# Fitting a minibinder to a helix-turn-helix domain

The binder covered a mostly helical surface, part nonpolar and part charged, on a helix-turn-helix domain-containing protein from Bacteroidales.

Target sequence: MKYTFEKKFNIVSRVKAGCPIRQLAKENNLHENKILDWVRLYDRYGVDILRKRSKIKPTSDFKEQVVRELLEKGLPLSHALIKYRISRTALEGWVRTVRKHG

Starting binder: SEEERILREAFRRFLKISPRPGSSPEMRLFLKNIIRVYLKKKNLKFSEKTIERLADRAFRMAEKYYESRSQ

The binder's 71 residues formed three helices, with the second helix and the preceding loop supplying most contacts. Structures and outcomes alike were computed, not measured, reflecting a model's assessment of each interface. Every candidate was made from the running best and compared with it. All edits were to the binder.

## Candidate 1

Leucine went in place of loop residue Gly22, which grazed target Val47, and arginine in place of Pro25, a second-helix residue without steady contact. The candidate came out behind in the prediction. Leu22 packed against target Phe9 and Val47, and Arg25 paired with target Glu6, but binder Ser18 and Pro19 lost their backbone hydrogen bonds, suggesting a displaced loop.

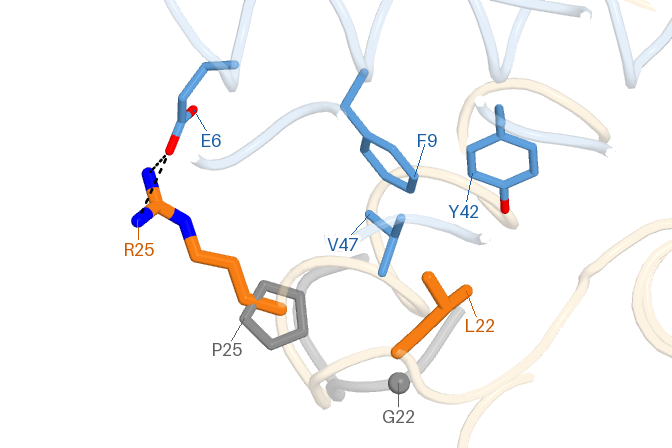
Leu22 and Arg25 with target Glu6, Phe9, Tyr42 and Val47; old side chains are gray, new ones orange and target residues blue. Only one of the repeated predictions is pictured each time, with dashes for its possible hydrogen bonds; the description keeps to bonds found in a majority of the models.

## Candidate 2

Glutamine went in place of Pro19 and lysine in place of Glu26. The loop proline had hydrogen-bonded through its backbone to target Tyr42 and rested against Tyr42, Asp43 and Gly46; the second-helix glutamate had touched target Phe9 and Val47 and paired with Arg51. The predicted effect was strongly negative, with no reliable binding arrangement. A looser loop or repulsion from Arg51 could have been responsible.

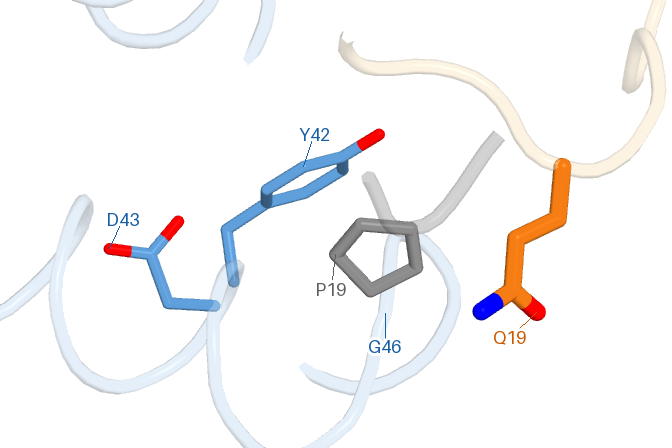
Gln19, overlaid on the earlier pose, with target Tyr42, Asp43 and Gly46.

## Candidate 3

This candidate had serine in place of first-helix Lys16 and arginine in place of Pro25, neither previously in steady contact. The prediction was essentially unchanged, so the starting design remained the running best. Arg25 only brushed target Glu6, and binder Ser18 lost its hydrogen bond.

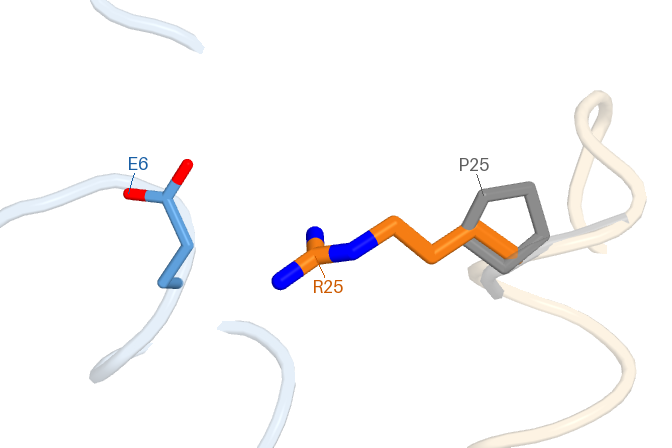
Arginine in place of Pro25, with target Glu6.

## Candidate 4

Isoleucine went in place of Phe14, a first-helix residue without steady contact, and methionine in place of second-helix Leu29, which lay against target Phe9 and Asn10. The pair came out ahead in the prediction and became the running best. Met29 kept the same partners, Ile14 gained none, and binder Ser18 and Phe30 lost contacts, leaving the gain unexplained.

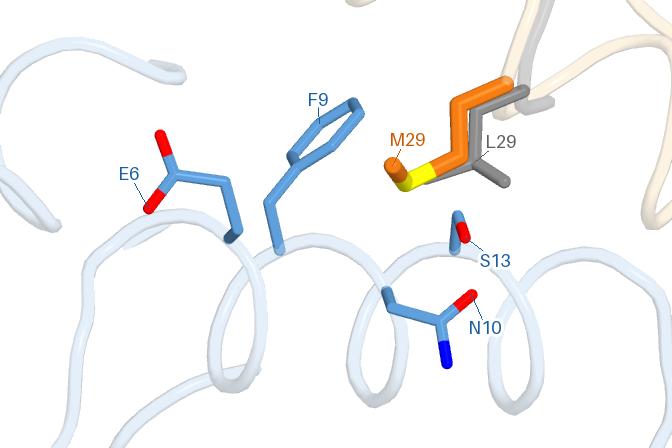
Met29 with target Glu6, Phe9, Asn10 and Ser13.

## Candidate 5

The edits were tryptophan in place of Glu26, then touching target Phe5, Phe9 and Arg51, and leucine in place of Met29, beside target Phe9 and Asn10. This design fell far behind in the prediction. Leu29 retained those partners, while Trp26 met target Phe5, Glu6 and Phe9 without the salt bridge. Its ring may have been too bulky.

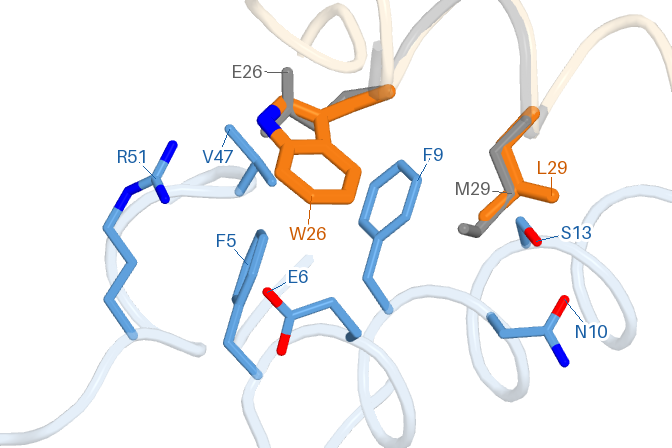
Trp26 and Leu29 with target Phe5, Glu6, Phe9, Asn10, Ser13, Val47 and Arg51.

## Candidate 6

Isoleucine went in place of Pro19, beside target Tyr42, and glutamate in place of second-helix Asn33, which hydrogen-bonded to target Asn10 and Ser13 and leaned on Arg14. The predicted effect was sharply negative, and no dependable pose emerged. Either edit could have mattered: isoleucine lacks proline's backbone constraint, and glutamate cannot donate hydrogen bonds as asparagine does.

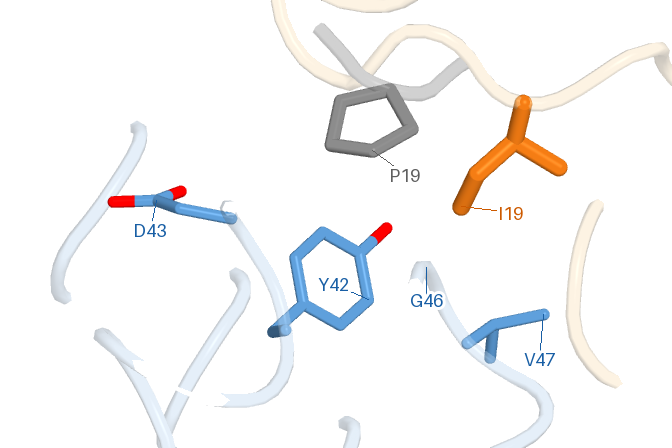
Ile19 with target Tyr42, Asp43, Gly46 and Val47.

## Candidate 7

Tyrosine went in place of loop residue Ser18, which skimmed target Lys16, Tyr42 and Asp43, and leucine in place of second-helix Ile34, against target Ala17. The candidate came out far behind in the prediction. Its placement was uncertain, perhaps because tyrosine crowded the loop.

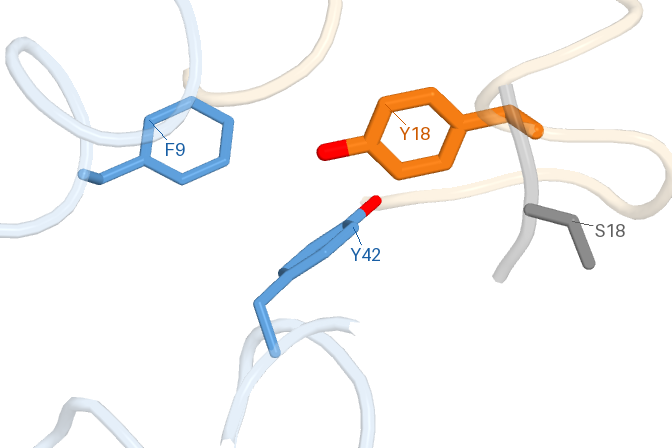
Tyr18, overlaid on the earlier pose, with target Phe9 and Tyr42.

## Candidate 8

The second helix received leucine in place of Phe30, which covered target Phe9, Ser13 and Lys16, and glutamine in place of Lys40, just touching target Gln23. The predicted effect was negative. Gln40 remained marginal and Leu30 kept only Ser13, suggesting that the smaller side chain underfilled the site.

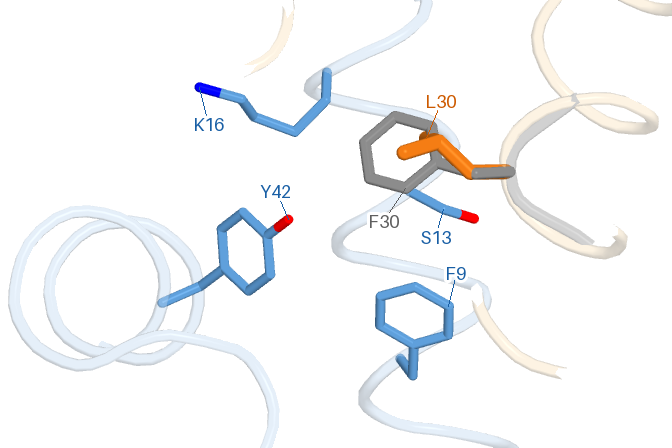
Leu30 with target Phe9, Ser13, Lys16 and Tyr42.

## Candidate 9

Leucine went in place of Glu26, beside target Phe5, Phe9 and Arg51. Glutamate went in place of both Lys40, near target Gln23, and Lys49, a third-helix residue without steady contact. The combination came out ahead in the prediction and was carried forward.

Leu26 packed against target Phe5, Phe9 and Val47, Glu40 hydrogen-bonded to target Gln23, and binder Pro21 reached target Phe9. Nonpolar packing may have compensated for the lost salt bridge, although no edit was tested alone.

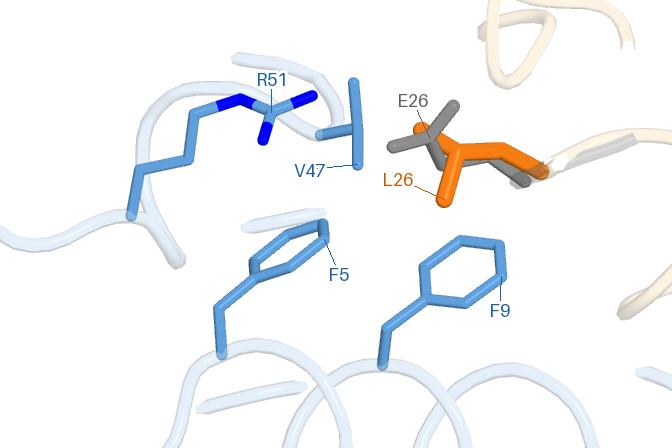
Leu26 with target Phe5, Phe9, Val47 and Arg51.

## Candidate 10

This design carried asparagine in place of Pro19, beside target Tyr42, and phenylalanine in place of Ile34, against target Ala17. The predicted effect was strongly negative. Asn19 added hydrogen bonds to the backbone of target Tyr42 and Asp43, and Phe34 still touched Ala17, but binder Arg13 and Ile17 lost their contacts. The new bonds apparently could not offset that disturbance.

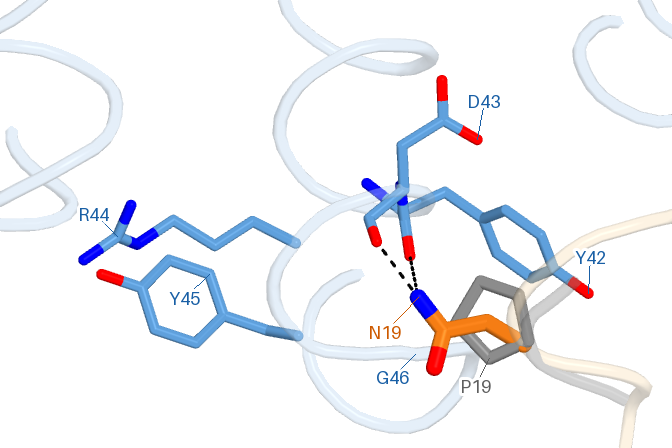
Asn19 with target Tyr42, Asp43, Arg44, Tyr45 and Gly46.

## Candidate 11

Valine went in place of Pro19, histidine in place of Phe30, and leucine in place of Ile34. The originals had centered on target Tyr42, Phe9 and Ala17, respectively. The prediction put this candidate far behind. His30 hydrogen-bonded to target Ser13 and Tyr42 but left Lys16, Val19 kept only packing against Tyr42, and Leu34 stayed on Ala17. Binder Pro21 left target Phe9, so poorer loop seating plausibly contributed.

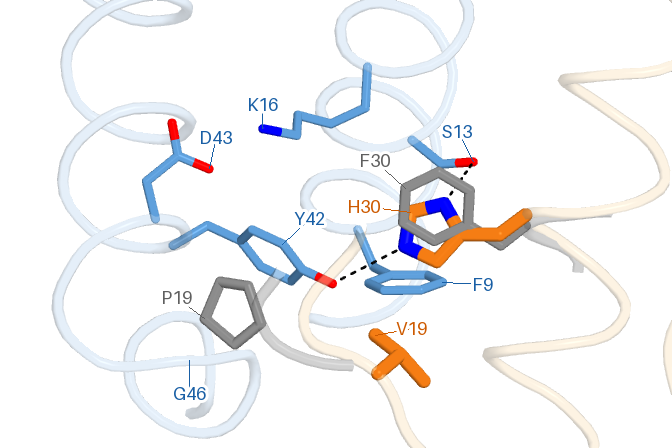
His30 and Val19 with target Phe9, Ser13, Lys16, Tyr42, Asp43 and Gly46.

## Candidate 12

Phenylalanine went in place of Leu26, among target Phe5, Phe9 and Val47, and proline in place of Glu40, hydrogen-bonded to target Gln23. The predicted effect was heavily negative, with no trustworthy pose. The ring may have crowded the interface, or proline may have disrupted the helix.

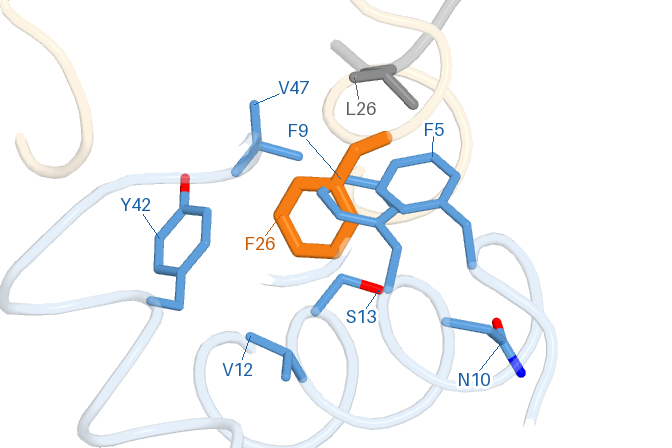
Phe26, overlaid on the earlier pose, with target Phe5, Phe9, Asn10, Val12, Ser13, Tyr42 and Val47.

## Candidate 13

Valine went in place of loop residue Ile17, against target Lys16, and arginine in place of Pro25, still without steady contact. This pair came out ahead in the prediction, giving a new running best. Val17 only grazed target Tyr42, while Arg25 formed a salt bridge with target Glu6. Since Arg25 had brought no net gain in candidates 1 and 3, any benefit probably depended on the accompanying residues.

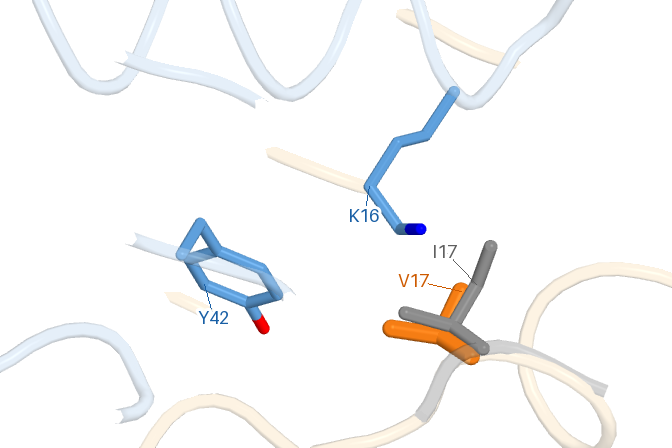
Val17 with target Lys16 and Tyr42.

## Candidate 14

Leucine went in place of first-helix Glu2, without steady contact, and alanine in place of loop residue Pro21, against target Phe9. The candidate landed far behind in the prediction. Ala21 still touched Phe9 and binder Val17 and Arg20 gained contacts, but Pro19 lost target Tyr42 and Asp43. Pro21 may have been holding the loop in shape.

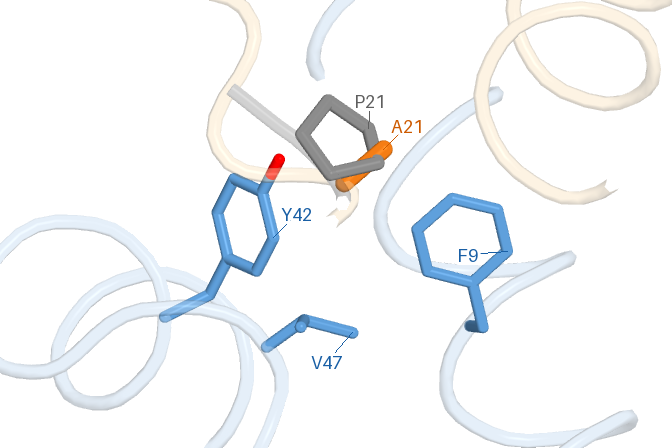
Ala21 with target Phe9, Tyr42 and Val47.

## Candidate 15

The edits were methionine in place of first-helix Leu7 and arginine in place of third-helix Ser68, neither in steady contact. The predicted effect was strongly negative. The new residues also stayed clear of the target, yet binder Pro19 lost target Tyr42 and Asp43. The contacts did not reveal why.

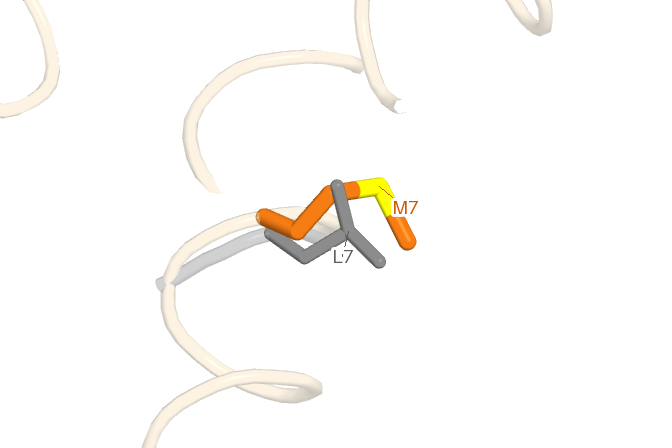
Methionine in place of Leu7, with no target residue close enough to draw.

## Candidate 16

Alanine went in place of first-helix Arg13, isoleucine in place of Pro19, and histidine in place of Glu40. Arg13 had hydrogen-bonded to the backbone of target Lys16, Pro19 had held target Tyr42, and Glu40 by then paired with target Arg14. The design came out far behind in the prediction. Ile19 kept the backbone bond but not the packing against Tyr42, while Ala13 and His40 made no steady contact. The lost polar links probably contributed.

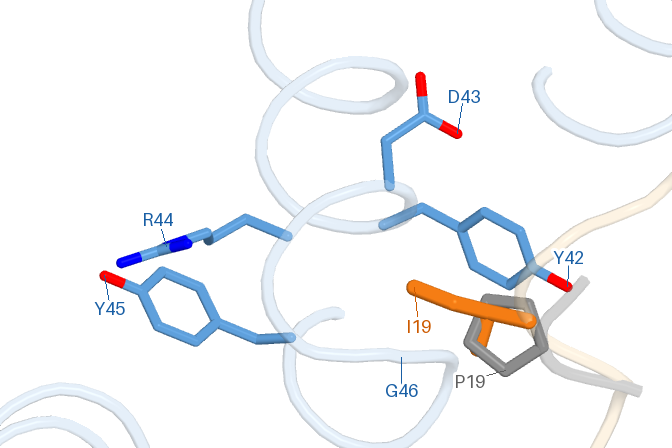
Ile19 with target Tyr42, Asp43, Arg44, Tyr45 and Gly46.

## Candidate 17

Valine went in place of Pro21, against target Phe9, and glutamine in place of Arg25, paired with target Glu6. Again the predicted effect was strongly negative. The salt bridge vanished, and Val21 merely brushed target Tyr42 and Val47. Binder Arg20 took over from Pro19 at target Tyr42 and Asp43, suggesting a shifted loop.

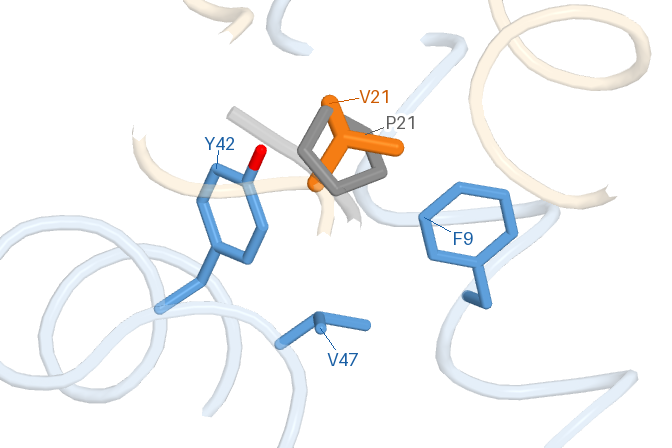
Val21 with target Phe9, Tyr42 and Val47.

## What the predictions favored

Candidate 13 was the overall best, far ahead of the start in the prediction, with a confidently modelled interface. It carried the edits Ile14, Val17, Arg25, Leu26, Met29, Glu40 and Glu49.

Final binder: SEEERILREAFRRILKVSPRPGSSRLMRMFLKNIIRVYLEKKNLKFSEETIERLADRAFRMAEKYYESRSQ

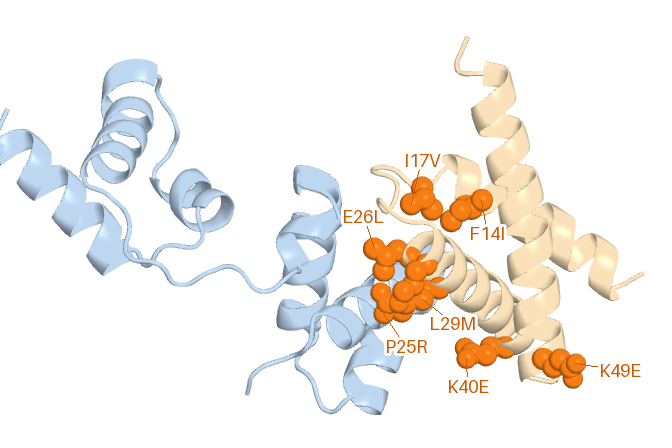
The final complex, with the target pale blue, the binder pale orange and side chains differing from the start as orange spheres.

Because edits always came in groups, individual preferences remained inferences. The predictions favored nonpolar cover around target Phe9, with leucine at binder position 26, methionine at 29 and phenylalanine at 30, and binder Ile34 and Val37 over target Ala17. They also favored prolines at 19 and 21, which seated the loop against target Tyr42 and Phe9.

Polar contacts completed the favored interface. Binder Asn33 hydrogen-bonded to target Asn10 and Ser13, binder Arg13 reached the backbone of target Lys16, and binder Arg25 and Glu40 complemented target Glu6 and Arg14.

The predictions argued against replacing either loop proline, placing aromatic rings at 26, shrinking position 30, or accepting new contacts that pulled binder Pro19 away from target Tyr42.